# Side-chain substitutions in a minibinder against a Sphingomonas plasmid stabilization protein

The target was a plasmid stabilization protein from Sphingomonas.

Target sequence: MSRARWTRKAQQDLAAIDEYYADLSPACADRVGDAAIAAGGFLARNPFAGPQIEGMNARTWRVGQAPYLLVYRPDADGVSILRIVHGSTDWQGMPI

Starting binder sequence: SKVEKLVKIYKKKAKKLQNEQMDKIEKKKNKEQSKKAGAFFMQGLRFNRKVQKIANSKLDDEEKVKLLKQTIKDFEKFAKEFRKWAKETQ

Folding the sequences together gives this model.
Amino acid sequence: MSRARWTRKAQQDLAAIDEYYADLSPACADRVGDAAIAAGGFLARNPFAGPQIEGMNARTWRVGQAPYLLVYRPDADGVSILRIVHGSTDWQGMPI
Amino acid sequence: SKVEKLVKIYKKKAKKLQNEQMDKIEKKKNKEQSKKAGAFFMQGLRFNRKVQKIANSKLDDEEKVKLLKQTIKDFEKFAKEFRKWAKETQ
């Protein structure tokens, strides 16, 4: 059965994004969170859909219309979601 | 302080529940159950917003403690609802 496993770091990233929007736009926080979870489900069924990151054993996938990317890796049972990053940041230096 | 202690208690409970919720997202058998598991996780994040807002408010500590205790009680009811659902949909 295909599944998306969310690492502790990925869960922390999602919570940080939620906190960022908490006072600015709670509706946006909900939209980004829901889109991220939905994207994880899609990737579990399509683990190679995202392009591979050069030099890393990981792939990226855009979170809906938001500027966020899932950093993920295919595994035996679907995918592991490793991080959620803002596409405009220097996220490739961040630990996985 | 009493406020800091309650926030720490809440954060420990919330972290445990969030891990349980993500495990259920991983194990859901169909799209409908996966969507509902995600909704439970997002509601948990809304509790995080509430606790943070209370702790960072300009209310005096006595009122913060009152509100935090009530919010933790509501969170525990929410956690019970999630765990019941998760057990019924194994």

Every structure and binding effect described here was predicted by computation, not measured.

## Q18S

Q18, in the binder's first helix, only grazed target Q11. The predicted consequence of shortening it to serine was preserved binding. Serine made the same marginal contact, while the binder shifted, trading some packing, mainly from its first helix, for new contacts from its second. These changes may have offset each other, and the starting sequence remained the working design.

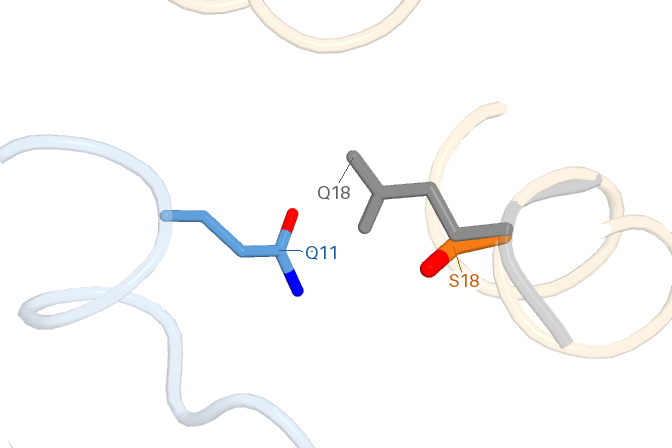
Q18S beside target Q11, with the old side chain in gray, the new one in orange and target residues in blue. Only one of the repeated predictions is pictured each time, with dashes for its possible hydrogen bonds; the text follows the consensus of the predictions, so the two can differ.

## K31E

Binder K31, in the second helix, had no lasting contact with the target. When the glutamate variant was examined, the result was a predicted gain in binding. E31 formed a salt bridge with target R45 and a backbone-to-backbone hydrogen bond with target S2, and binder I25 settled against target W6. Removing a positive charge near R45 probably let this segment approach. K31E was carried forward.

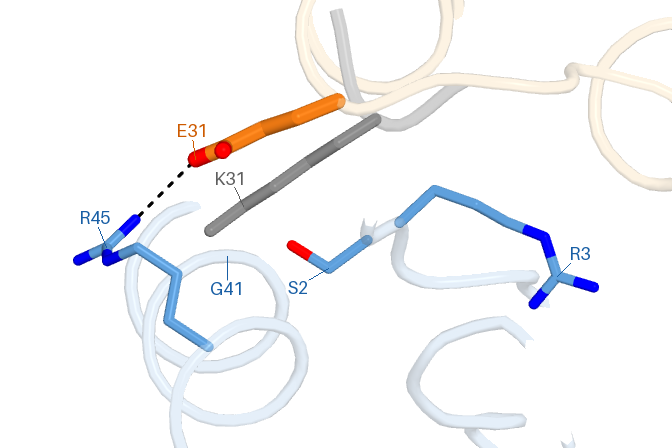
K31E with target S2, R3, G41 and R45.

## R46G

Binder R46, in the second helix, formed salt bridges with target D30 and D34. The computed verdict on replacing it with glycine was a severely impaired binder. No reliable bound arrangement emerged. Glycine removed both charge pairs and may also have loosened the helix.

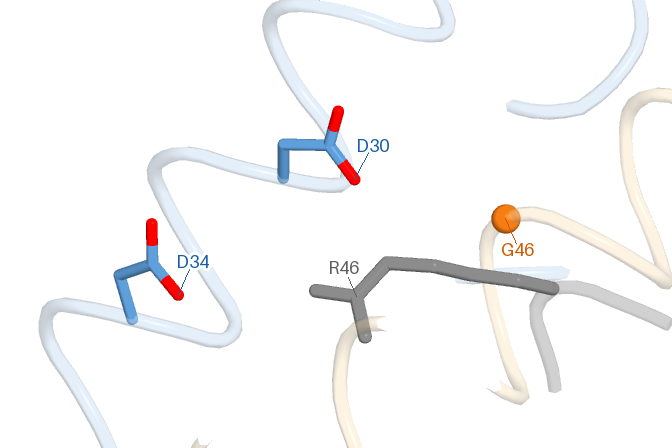
R46G with target D30 and D34.

## M22Q

Binder M22, in the first helix, lay against target R8 and Q11. Relative to the working design, M22Q was predicted to bind far worse. The variant could not be placed with confidence. Glutamine is close to methionine in size, which suggested that the site needed a nonpolar surface as well as bulk.

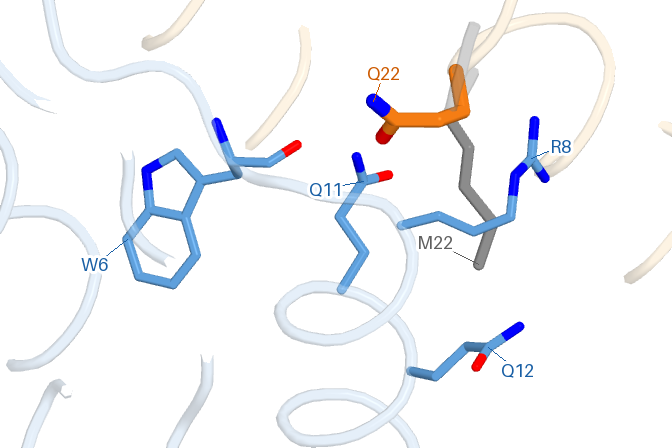
M22Q overlaid on the earlier pose, with target W6, R8, Q11 and Q12.

## E31H

Binder E31 paired with target R45 and the backbone of S2. Substituting histidine left predicted binding essentially unchanged. H31 kept the backbone bond and rested against target G41 in place of the salt bridge. The earlier gain therefore seemed to owe more to losing lysine and seating the backbone than to that particular charge pair. E31 stayed.

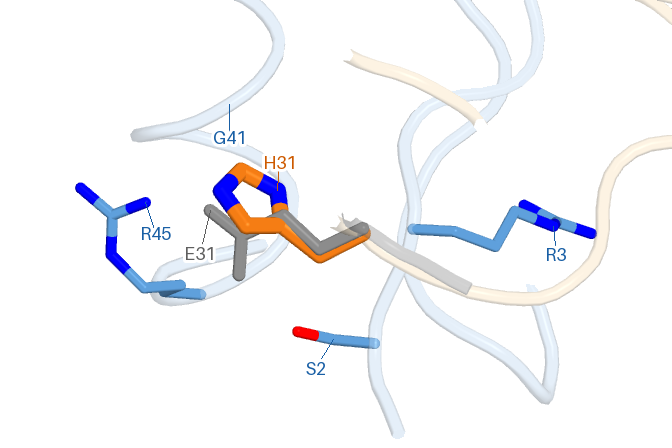
E31H with target S2, R3, G41 and R45.

## K28W

K28, in the loop between the binder's helices, brushed target R3. Modelled binding of the tryptophan variant came out at parity with the working design. The ring lay against target R3 and A4, but the added contact brought no evident benefit, and lysine was retained.

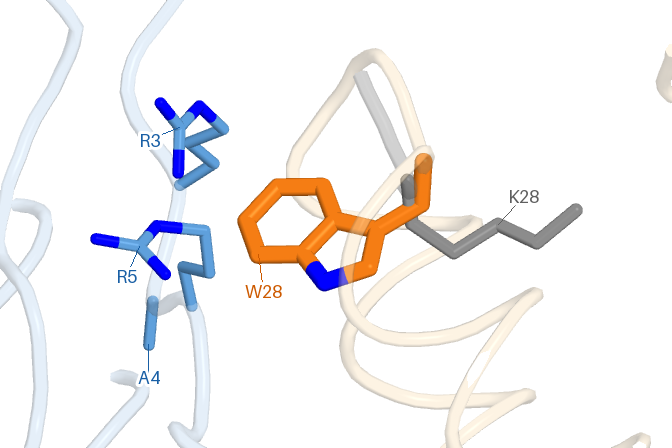
K28W with target R3, A4 and R5.

## E26L

Binder E26, in the first helix, hydrogen-bonded through its backbone to target R5. For the leucine variant, the predicted verdict was an equivalent binder. L26 kept that bond and added packing against R5. A main-chain contact can survive a change of side chain, which probably explained the tolerance. The substitution was not adopted.

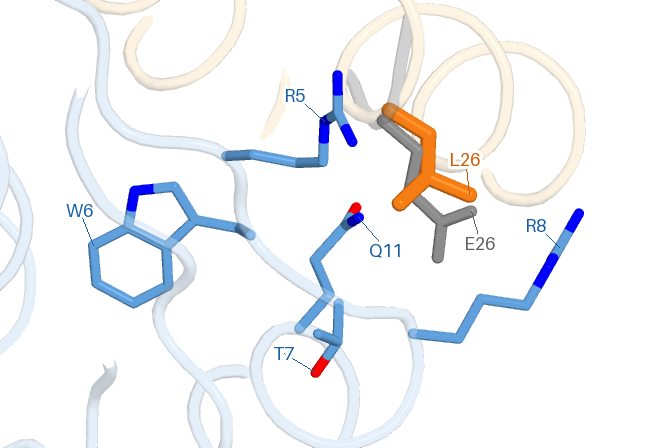
E26L with target R5, W6, T7, R8 and Q11.

## M22E

Glutamate replaced binder M22, which had rested on target R8 and Q11. Compared with the working design, the variant was expected to bind much more weakly. It yielded no dependable pose. Any attraction to R8 apparently failed to repay the loss of nonpolar packing and the cost of partly burying a charge.

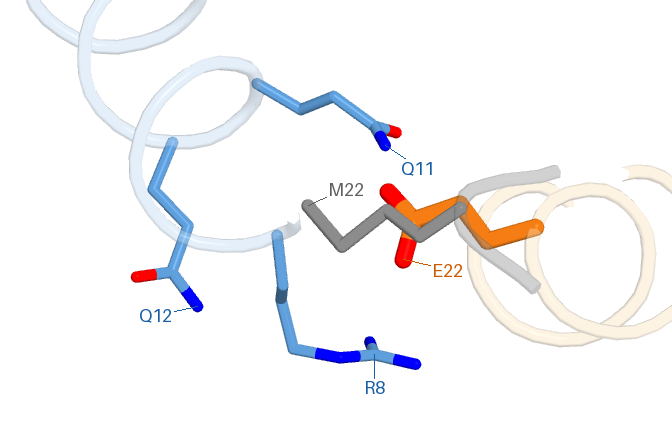
M22E overlaid on the earlier pose, with target R8, Q11 and Q12.

## E26Y

Tyrosine replaced binder E26, whose backbone bonded to target R5. The modelled consequence was preserved binding. Y26 packed against target A4, I37, G40 and G41 and hydrogen-bonded to W6 and the backbone of I37, while the bond to R5 disappeared. The contacts alone did not explain why so much new packing gave no advantage. E26 remained.

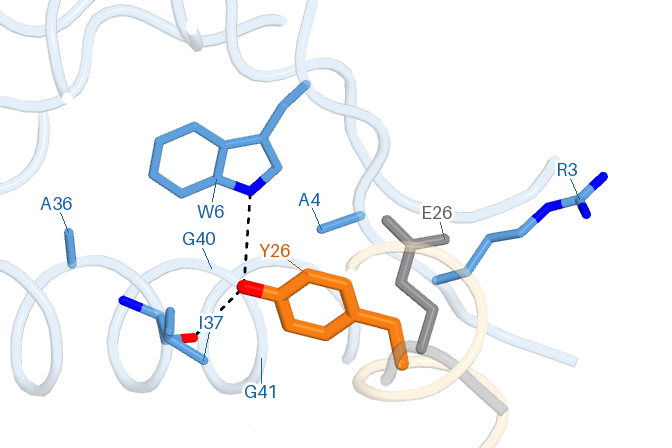
E26Y with target A4, W6, I37, G40 and G41.

## R46E

This substitution reversed the charge of binder R46, the partner of target D30 and D34. Examination of its binding gave a large predicted loss against the working design. No convincing complex was found, plausibly because glutamate repelled the two aspartates. Since helix-friendly glutamate fared badly just as glycine had, the missing arginine contacts were the likeliest common cause.

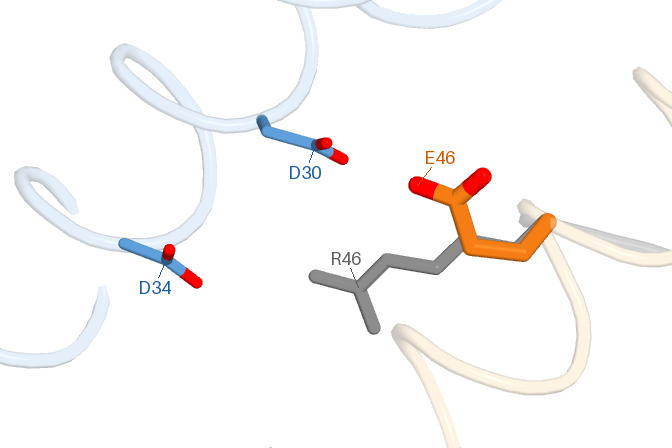
R46E overlaid on the earlier pose, with target D30 and D34.

## M22L

Leucine took the place of binder M22 against target R8 and Q11. The computed verdict was an impaired binder. L22 touched only Q11, and the pose shifted: binder D23 lost its salt bridge to target R8, and binder F41 and L45 lost contact with target Q11 and A15, respectively. Hydrophobicity alone seemed insufficient without methionine's reach and flexibility.

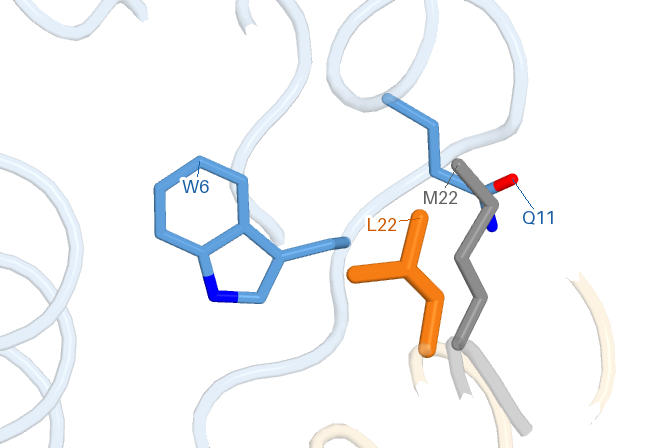
M22L with target W6 and Q11.

## M22T

Binder M22, the neighbor of target R8 and Q11, was changed to threonine. Relative to the working design, predicted binding was worse. The placement of the variant was uncertain. Short, branched and polar, threonine probably could not cover the same surface, consistent with a preference for a long, unbranched, nonpolar chain.

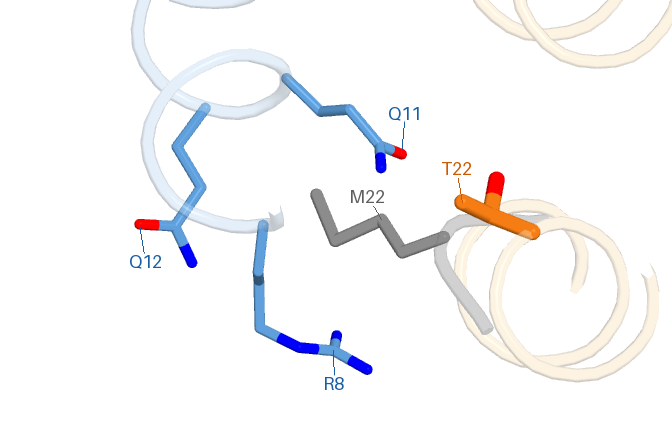
M22T overlaid on the earlier pose, with target R8, Q11 and Q12.

## L45V

Binder L45, in the second helix, sat against target A15 and D18. Changing it to valine weakened predicted binding. No well-defined pose was available to show why, but valine is shorter and less suited to a helix, and either property could have contributed.

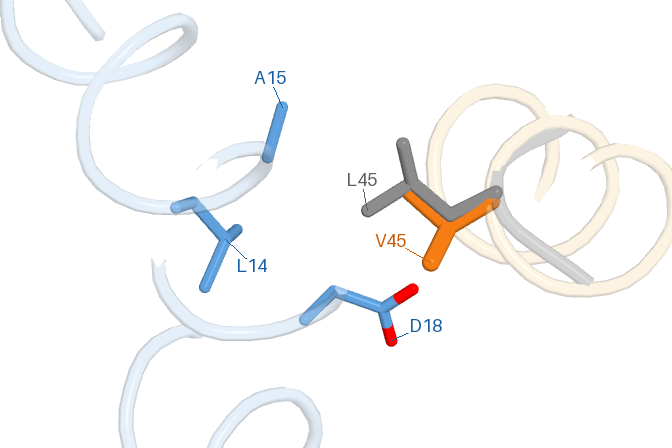
L45V overlaid on the earlier pose, with target L14, A15 and D18.

## K28V

Valine replaced the binder's loop residue K28, which scarcely reached target R3. When binding was modelled, the result was a large gain over the working design. V28 packed against target R5 and hydrogen-bonded to it through the binder backbone. Binder S34 and R49 also gained packing against target A4 and D18, respectively.

Because tryptophan had made no difference here, added nonpolar surface was an unlikely explanation by itself. The compact, beta-branched valine may have held the loop in a shape that fitted the target strand. K28V joined K31E in the working design.

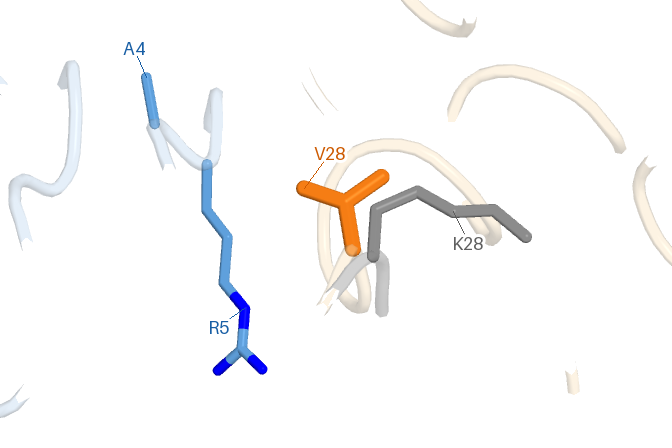
K28V with target A4 and R5.

## M42R

Binder M42, in the second helix, covered target L14, G33 and I37. The predicted verdict on arginine at this position was a greatly impaired binder. R42 still touched G33 but left L14 and I37, forming a salt bridge with target D34 as binder R46 lost its own. Binder E31 gained a backbone bond to target S2. In effect, the variant seemed to sacrifice hydrophobic packing for a charge partner already in use.

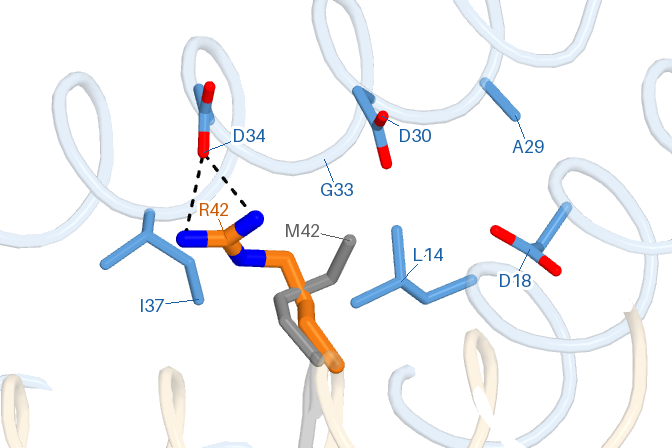
M42R with target L14, G33, D34 and I37.

## N56K

Binder N56, farther along the second helix, made no consistent target contact. N56K was predicted to bind about as well as the working design. Lysine reached target D23, but a salt bridge at the rim of an interface competes with water and probably added little. Asparagine was kept.

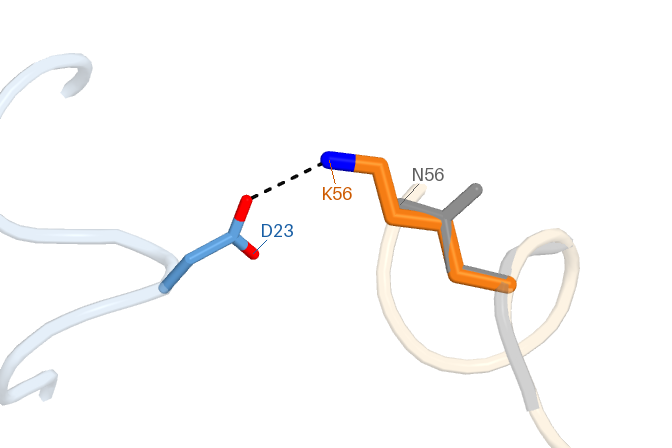
N56K with target D23.

## I25G

Binder I25, late in the first helix, leaned on target W6 and Q11. The consequence of replacing it with glycine was stronger predicted binding. G25 formed a backbone-to-backbone hydrogen bond with W6. Binder N19 gained a hydrogen bond to target R8, and binder E26 gained a salt bridge with target R5 and packing against T7, although binder V28 lost its backbone bond to R5. Removing the side chain probably let the two main chains draw together. I25G was carried forward.

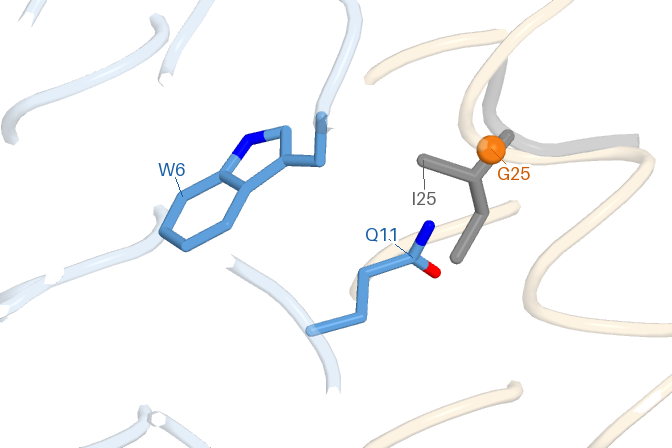
I25G with target W6 and Q11.

## S34T

Binder S34, in the second helix, hydrogen-bonded to the backbone of target A4. Computed binding of the threonine variant was on a par with the working design. T34 kept the bond and added packing against A4. Binder V28 and E31 regained backbone bonds to target R5 and S2, respectively, while binder E26 lost its backbone bond and salt bridge to R5. The exchanges apparently balanced, and serine stayed.

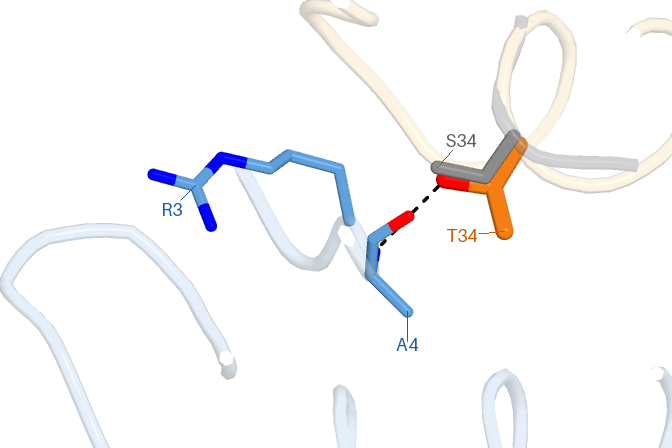
S34T with target R3 and A4.

## R49L

Binder R49, in the second helix, formed salt bridges with target D18 and D30 and lay against D18, A22 and A29. For the leucine variant, the modelled verdict was a severely impaired binder. It had no trustworthy pose. Leucine offered nonpolar surface but presumably lacked the length and charge needed to link the two aspartates.

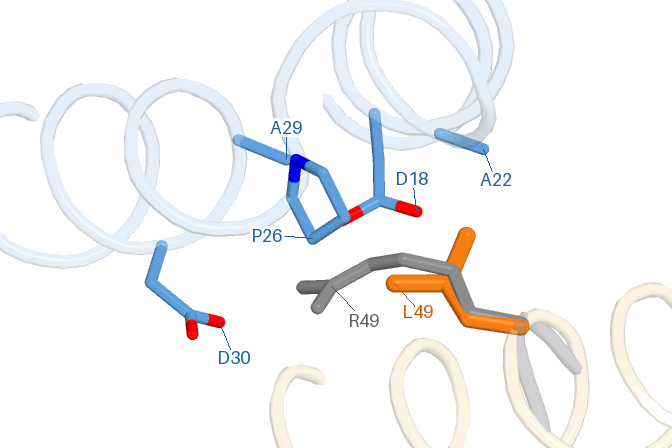
R49L overlaid on the earlier pose, with target D18, A22, P26, A29 and D30.

## The design with K31E, K28V and I25G

The best design in the series carried these three substitutions and was predicted to bind far better than the start, with a confidently modelled interface.

Final binder sequence: SKVEKLVKIYKKKAKKLQNEQMDKGEKVKNEEQSKKAGAFFMQGLRFNRKVQKIANSKLDDEEKVKLLKQTIKDFEKFAKEFRKWAKETQ

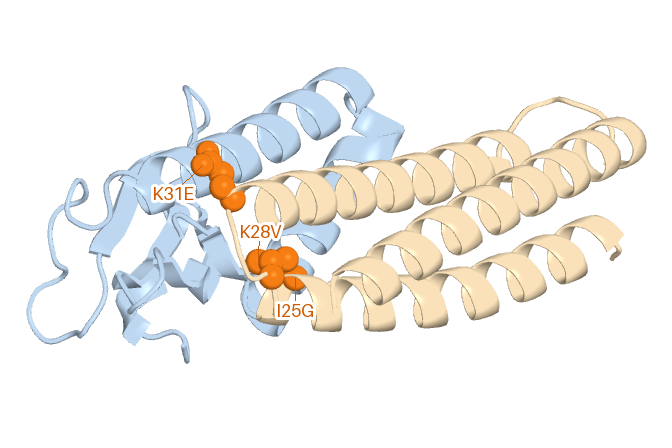
The final complex, with the target in pale blue, the binder in pale orange and the side chains that differ from the start as orange spheres.

## What the target wanted from a binder

The predictions favored nonpolar packing flanked by arginines. On the binder's second helix, M42 covered target L14, G33 and I37, L45 reached target A15 and D18, and R46 and R49 engaged the acidic patch around target D18 and D30. On the first helix, binder M22 suited target R8 and Q11 better than any polar, charged or branched replacement tried.

Along the target's N-terminal strand, the predictions favored a close backbone fit, with glycine at binder position 25 and compact valine at 28. Glutamate or histidine served better than lysine at 31, although the backbone bond to target S2 came and went and was absent from the final model. Binder positions 18, 26, 34 and 56 tolerated the substitutions tried, and extra contacts there brought no clear predicted gain.

The changes to avoid, by these predictions, were removing either arginine, placing a charge at either methionine position, and shortening the packing side chains at binder positions 22 and 45.